A phenylalanine sits on a beta strand of 4a-hydroxytetrahydrobiopterin dehydratase from Rhodobacterales, with a helix nearby. This patch is the target of a 125-residue nanobody, which meets it through its third binding loop, CDR3.

Target sequence: MSVTAATPSDWKTVGKTASITRRFEFPDYARTSAFLDRVNALSEETGLFPDLGFAATYVNVTIPDDPERDQFALRINEAYAEGAE

Starting nanobody: QVQLQESGGGLVQPGGSLRLSCAASGLTFSIKTMGWFRQAPGKEREFVAMIRRSDGSTDYADSVKGRFTISRDNGKNTVYLQMDSLKPEDTAVYYCAATRFNLYPEGRYYHFSSWGQGTQVTVSS

Predicted structure:
Amino acid sequence: MSVTAATPSDWKTVGKTASITRRFEFPDYARTSAFLDRVNALSEETGLFPDLGFAATYVNVTIPDDPERDQFALRINEAYAEGAE
Amino acid sequence: QVQLQESGGGLVQPGGSLRLSCAASGLTFSIKTMGWFRQAPGKEREFVAMIRRSDGSTDYADSVKGRFTISRDNGKNTVYLQMDSLKPEDTAVYYCAATRFNLYPEGRYYHFSSWGQGTQVTVSS
Repeated sequence: MSVTAATPSDWKTVGKTASITRRFEFPDYARTSAFLDRVNALSEETGLFPDLGFAATYVNVTIPDDPERDQFALRINEAYAEGAE
Repeated sequence: QVQLQESGGGLVQPGGSLRLSCAASGLTFSIKTMGWFRQAPGKEREFVAMIRRSDGSTDYADSVKGRFTISRDNGKNTVYLQMDSLKPEDTAVYYCAATRFNLYPEGRYYHFSSWGQGTQVTVSS
């Protein structure tokens, strides 16, 4: 288990559990869909499947309490940054 | 990793009923959401209904509300689409879909990862 003491600052705690969430915004659905594809690939690699709320220009990712939660959140942030040109 | 097989399609008169089934195999206990889509010739595939494993909640397209009911068989990872009061405009190939995510889409933006081969439903006099 990594030592990380804190959830990435861009993510918020949700409800009474240790779930965390972040909203990602995009200029169009092509970018939104590409991000969803990257999240899918990450989930298949790690076995961790977040809840996904989305529409044409946003994705709300909610990660359940899990030993890899904070590391997964960091990788989602990296996937988002890859699509920012 | 998840295979889906639809059944129950066929020819029916307007006002009739059909029940579609979709059996999932493979990594089925990891499935979080299952649903039905349909595609008429020359049209885009459109959402019909979905059901979430976590709380049993459902969503329906406006065009089928009150006429179609999605349900699931907890023991077999099978979903059903009961279609009542069928109309000619319901004619389409119906596809089962599944994902390992809990999805909460808004509008017509859907991102399912596994799809069946489809079953034809024809509503005709």

Every structure and binding outcome here is computed, and none is measured. Residues are numbered sequentially along each chain, without an antibody numbering scheme. Each design is compared with the parent sequence, meaning the best one so far.

## Design 1: Y104I

Q: What happens to binding if we introduce Y104I in CDR3?

A: Predicted binding decreases. The binder's Y104 rests against target D51 while its backbone hydrogen-bonds to L52 and F54 on the target strand. With isoleucine, no reliable pose emerges. Branching so close to the backbone may disturb that pairing.

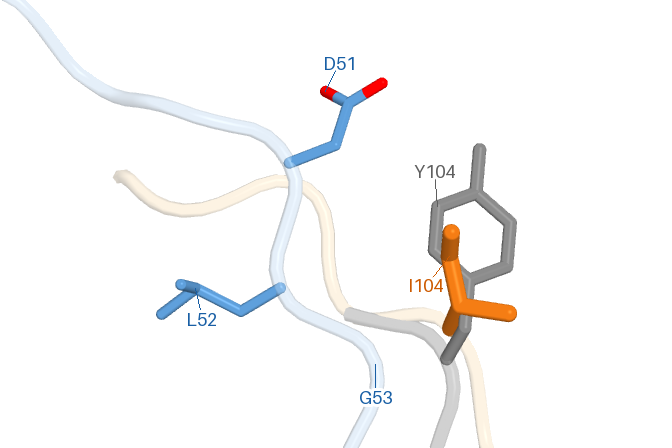
Y104I beside target D51, L52 and G53, with the old side chain gray, the new one orange and target residues blue. Throughout, dashed lines are the polar contacts of just the one model drawn; only those that persist from model to model count as bonds in the text.

## Design 2: P105V

Q: How does P105V affect the bound state?

A: The modelled bound state is stabilised, and P105V joins the parent sequence. Both side chains lie against target F54. Elsewhere, binder H111 gains packing and a hydrogen bond with target S33, while binder N102 and Y109 stop packing against target D51 and F54, respectively. Removing proline's rigid ring may let the loop settle differently.

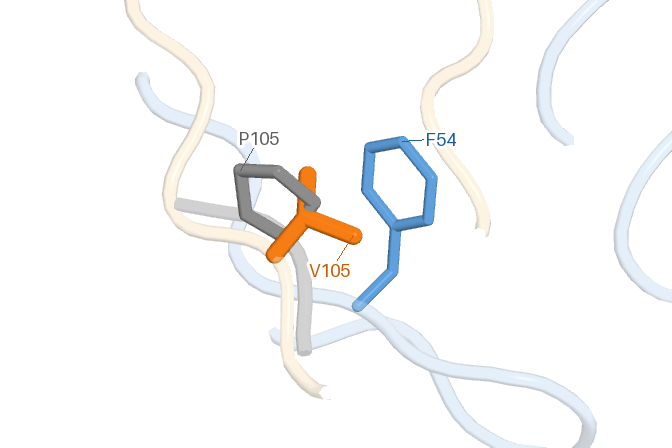
P105V next to target F54.

## Design 3: V105E and Y109G

Q: What do V105E and Y109G do to complex formation?

A: It is predicted to be strongly disfavoured. E105 leaves target F54 for G53 and a hydrogen bond to N60. Glycine loses Y109's packing against target Y29, A55 and A56, plus its backbone hydrogen bond to Y29. Hydrogen bonds to target F54, Y58 and S33 also vanish, despite new packing along the strand. Either change could be responsible.

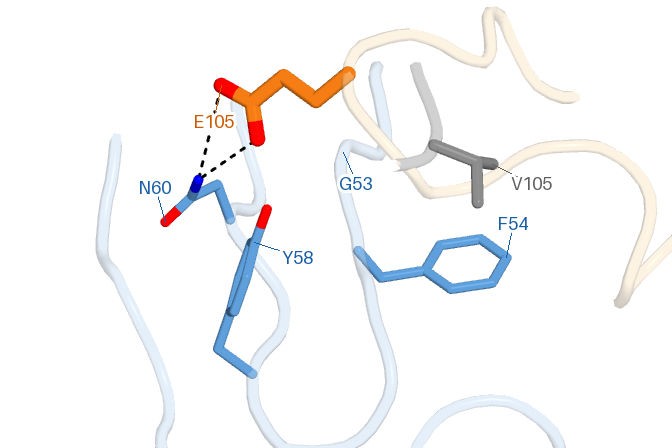
V105E among target G53, F54, Y58 and N60.

## Design 4: L103I and Y109A

Q: Suppose we introduce L103I and Y109A. What happens to binding?

A: Binding is expected to decrease. I103 still touches target F54 but loses L52, and A109 keeps target Y29 and A55 but loses A56 and the hydrogen bond. Thinner hydrophobic packing at either position could explain the drop.

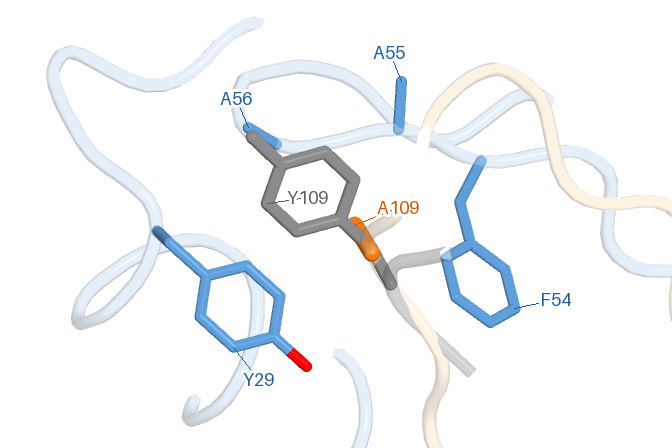
Y109A with target Y29, F54, A55 and A56.

## Design 5: Y109H and S113N

Q: How would you characterise the impact of Y109H and S113N on the bound state?

A: The computed bound state is destabilised. The smaller, more polar H109 retains packing with target Y29 and A56, but loses A55 and the hydrogen bond. Further along CDR3, N113 hydrogen-bonds to target N40, where serine simply packs. Binder L103 also loses target F54. The new bond apparently cannot offset these losses.

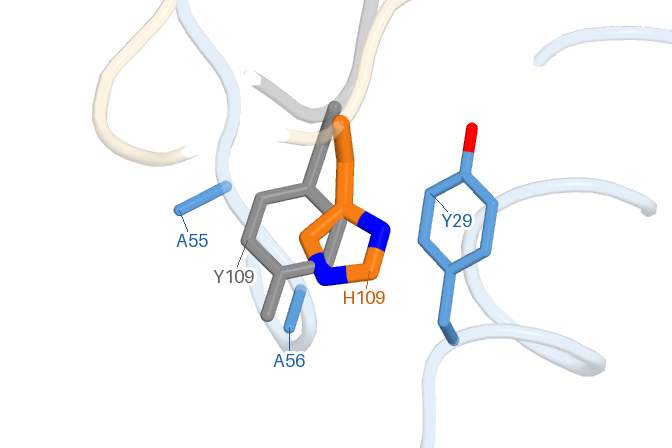
Y109H with target Y29, A55 and A56.

## Design 6: Y110W

Q: What is the forecast for complex formation with Y110W?

A: It is predicted to be essentially unaffected, so the parent sequence stays. Tyrosine and tryptophan both merely graze target Y29 and F54, which probably leaves a larger ring little to add at this CDR3 position.

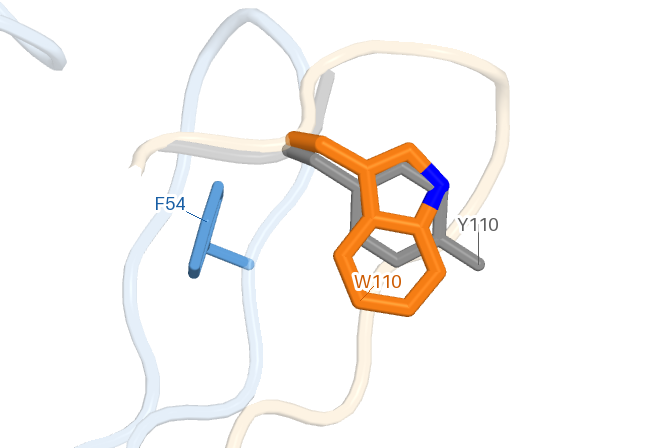
Y110W near target F54.

## Design 7: V105P and Y109I

Q: What happens to binding with V105P and Y109I?

A: Predicted binding decreases sharply. Proline still meets target F54, but restoring it undoes an earlier gain. I109 keeps only packing with target Y29, suggesting that a branched aliphatic group cannot span the patch as tyrosine does. Both changes may contribute.

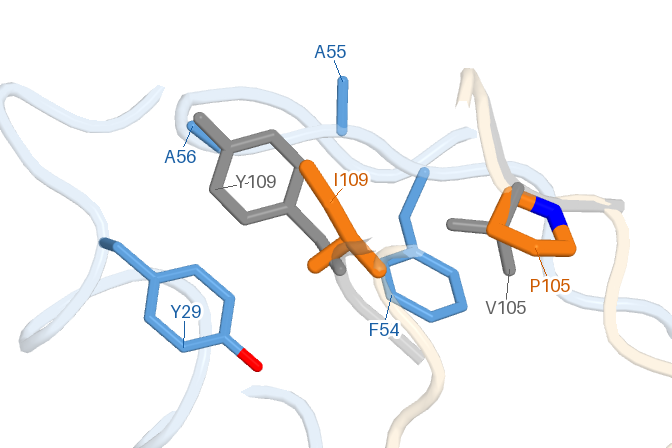
Y109I and V105P with target Y29, F54, A55 and A56.

## Design 8: Y110W and S113G

Q: How does the bound state respond to Y110W with S113G?

A: The modelled bound state is greatly stabilised, and both changes enter the parent sequence. W110 only brushes target Y29, and G113 has less contact with target N40 than serine does. Since Y110W alone is neutral, S113G appears decisive, at least alongside tryptophan. The contacts do not explain the gain, though glycine may relieve crowding or backbone strain.

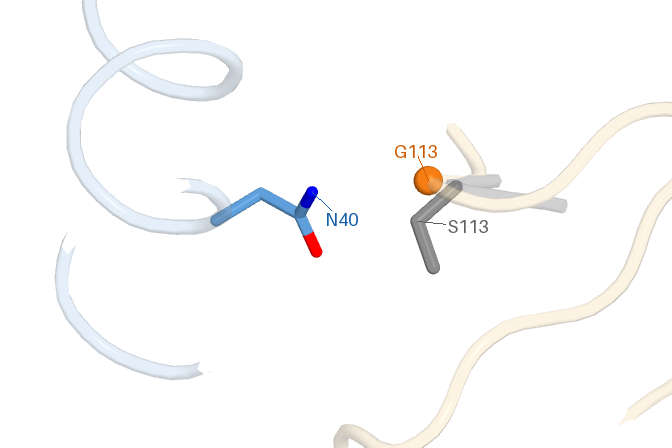
S113G beside target N40.

## Design 9: Y109G

Q: What does Y109G alone do to complex formation?

A: It is predicted to be strongly disfavoured. Glycine gives up the contacts with target Y29, A55 and A56 and only skims F54, while binder H111 also loses its packing against that phenylalanine. This design isolates position 109, where the ring probably both covers the target and supports the loop.

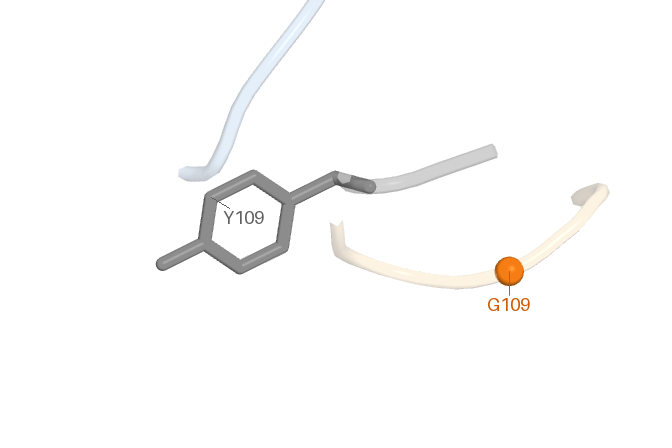
Y109G, with the old binder laid onto the new pose and no target residue close enough to draw.

## Design 10: F101L and H111L

Q: If we introduce F101L and H111L, what happens to binding?

A: Computed binding falls steeply, and no dependable pose remains. In the parent sequence, F101 nestles among target V39, N40, S43, F49, P50 and L52. H111 hydrogen-bonds to S33 and D37 on the target helix and also touches L36 and F54. Leucine offers neither a broad ring nor polar side-chain atoms, so either change could be costly.

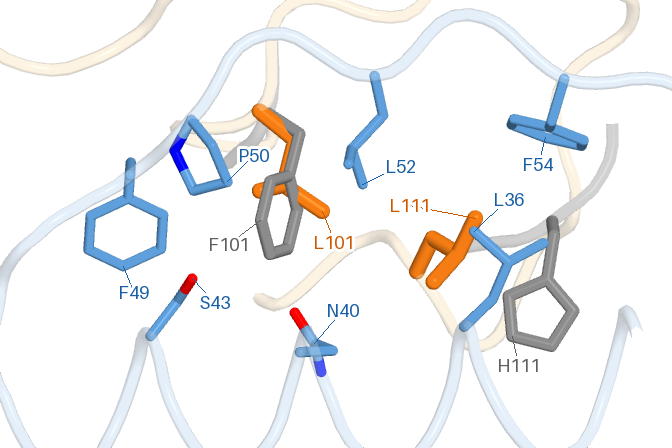
F101L and H111L with target L36, N40, S43, F49, P50, L52 and F54.

## Design 11: R100M

Q: What is the impact of R100M on the bound state?

A: The predicted bound state is destabilised. Methionine preserves this CDR3 position's packing against target F49 but cannot form arginine's salt bridge with target E44. Binder Y109 also loses its hydrogen bond to target Y29. The missing positive charge is the likeliest cause.

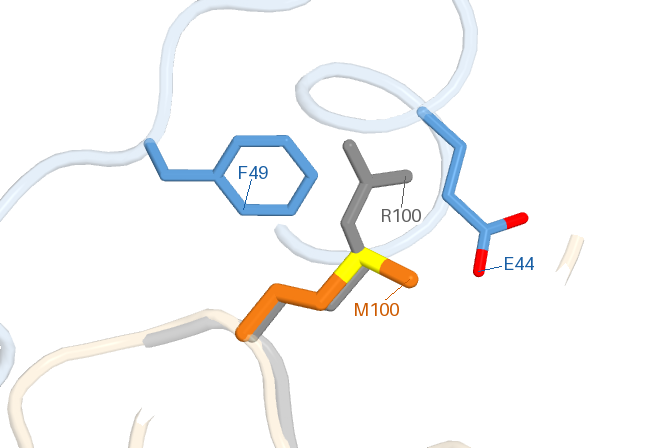
R100M beside target E44 and F49.

## Design 12: E106G

Q: How does complex formation fare with E106G?

A: It is predicted to be heavily disfavoured. The backbone still pairs with target F54, but the glutamate's hydrogen bond to target Y58 is gone. Binder H111 loses target S33, while binder N102 gains packing against target D51. Glycine may both remove an anchor and loosen the loop.

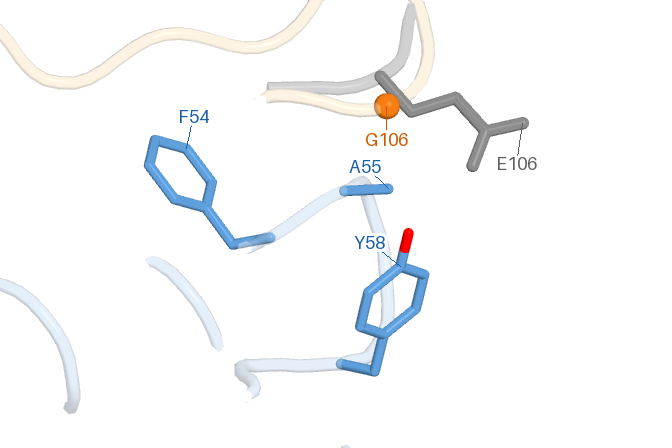
E106G with target F54, A55 and Y58.

## Design 13: T33A

Q: What happens to binding with T33A in the nanobody's CDR1?

A: Predicted binding increases, and T33A is carried into the parent sequence. Neither threonine nor alanine makes lasting contact with the target, so direct contacts do not explain the result. An indirect effect on how CDR3 sits is possible.

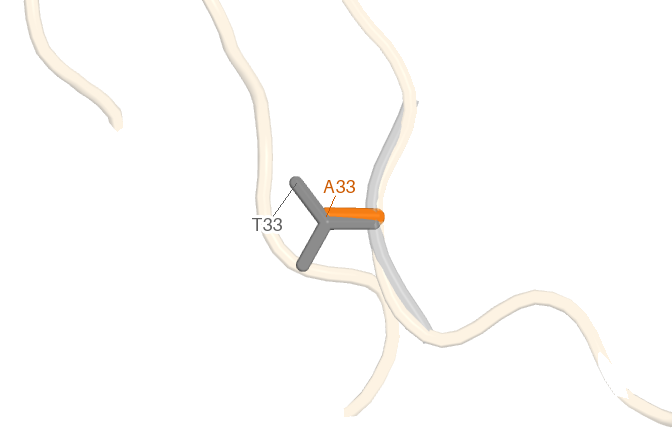
T33A, with no target residue close enough to draw.

## Design 14: R100V and H111F

Q: How would you describe the bound state after R100V and H111F?

A: It is predicted to be severely destabilised, and the nanobody cannot be placed with confidence. Valine has no charge to pair with target E44. Phenylalanine keeps a ring at 111 but lacks the nitrogens for hydrogen bonds to target S33 and D37. Both losses plausibly matter, though this design cannot separate them.

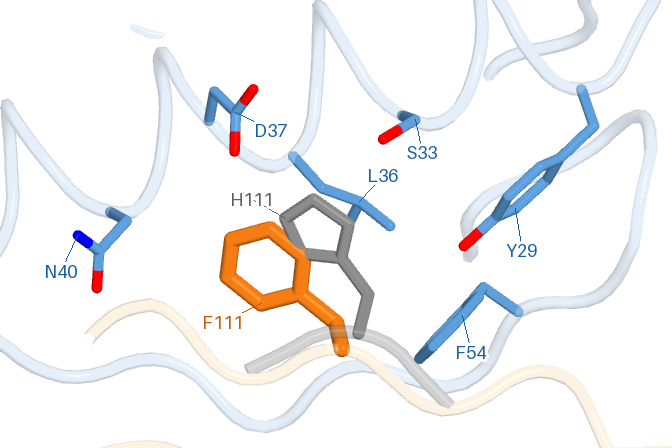
H111F among target Y29, S33, L36, D37, N40 and F54.

## Design 15: Y109G

Q: With T33A now in the parent sequence, what does Y109G do to complex formation?

A: It is again predicted to be strongly disfavoured, this time without a trustworthy pose. The CDR1 change apparently cannot compensate for removing the tyrosine that covers target Y29, A55 and A56.

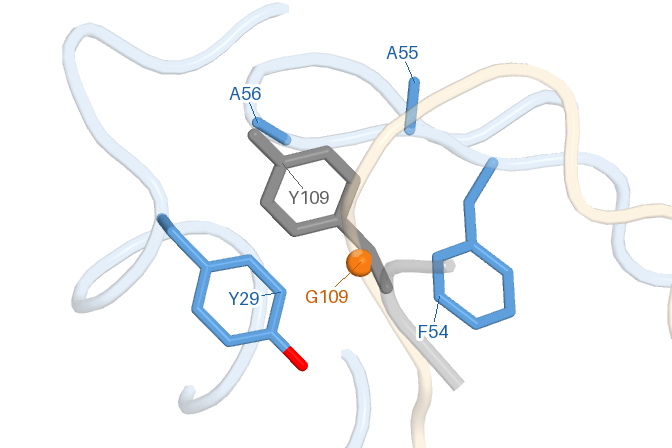
Y109G with target Y29, F54, A55 and A56.

## Design 16: Y104F and G113D

Q: Suppose we introduce Y104F and G113D. What happens to binding?

A: Modelled binding decreases. F104 keeps the packing against target D51 and the backbone pairing with L52 and F54. D113 now presses against target N40, and binder H111 loses its hydrogen bond to the backbone of target S33. That makes the added side chain at 113 the likelier cause, although neither change is tested alone.

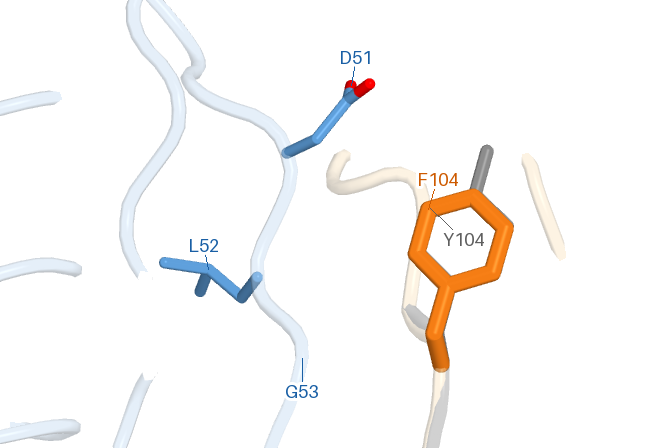
Y104F beside target D51, L52 and G53.

## The best design

Design 13 comes out on top, carrying T33A, P105V, Y110W and S113G. Its predicted binding is far better than the starting nanobody's, and its interface is modelled with confidence.

Final sequence: QVQLQESGGGLVQPGGSLRLSCAASGLTFSIKAMGWFRQAPGKEREFVAMIRRSDGSTDYADSVKGRFTISRDNGKNTVYLQMDSLKPEDTAVYYCAATRFNLYVEGRYWHFGSWGQGTQVTVSS

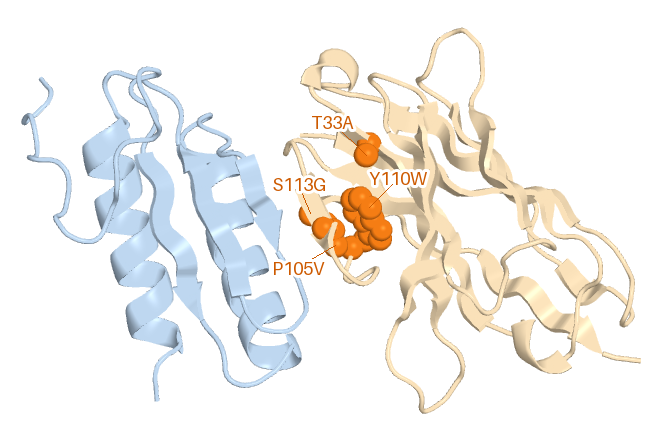
The whole final complex, with the target pale blue, the binder pale orange and the side chains that differ from the start as orange spheres.

## What this target wants

The predictions favour a CDR3 that pairs its backbone with target L52 and F54 through binder N102, Y104 and E106. Around that pairing they favour hydrophobic L103 and V105 against target F54, aromatic F101 between the target's helix and strand, and tyrosine at 109 across target Y29, A55 and A56.

The favoured polar anchors are a positive R100 for target E44, a hydrogen-bond acceptor at 106 for target Y58, and H111 for target S33 and D37. The evidence for binder positions 101, 103 and 111 comes only from paired changes. Where contact is faint or absent, small residues can help, as with the binder's G113 and A33.

The predictions argue against shrinking Y109, stripping the polar anchors, or placing isoleucine at 104 or proline at 105, and they suggest leaving position 113 without a side chain.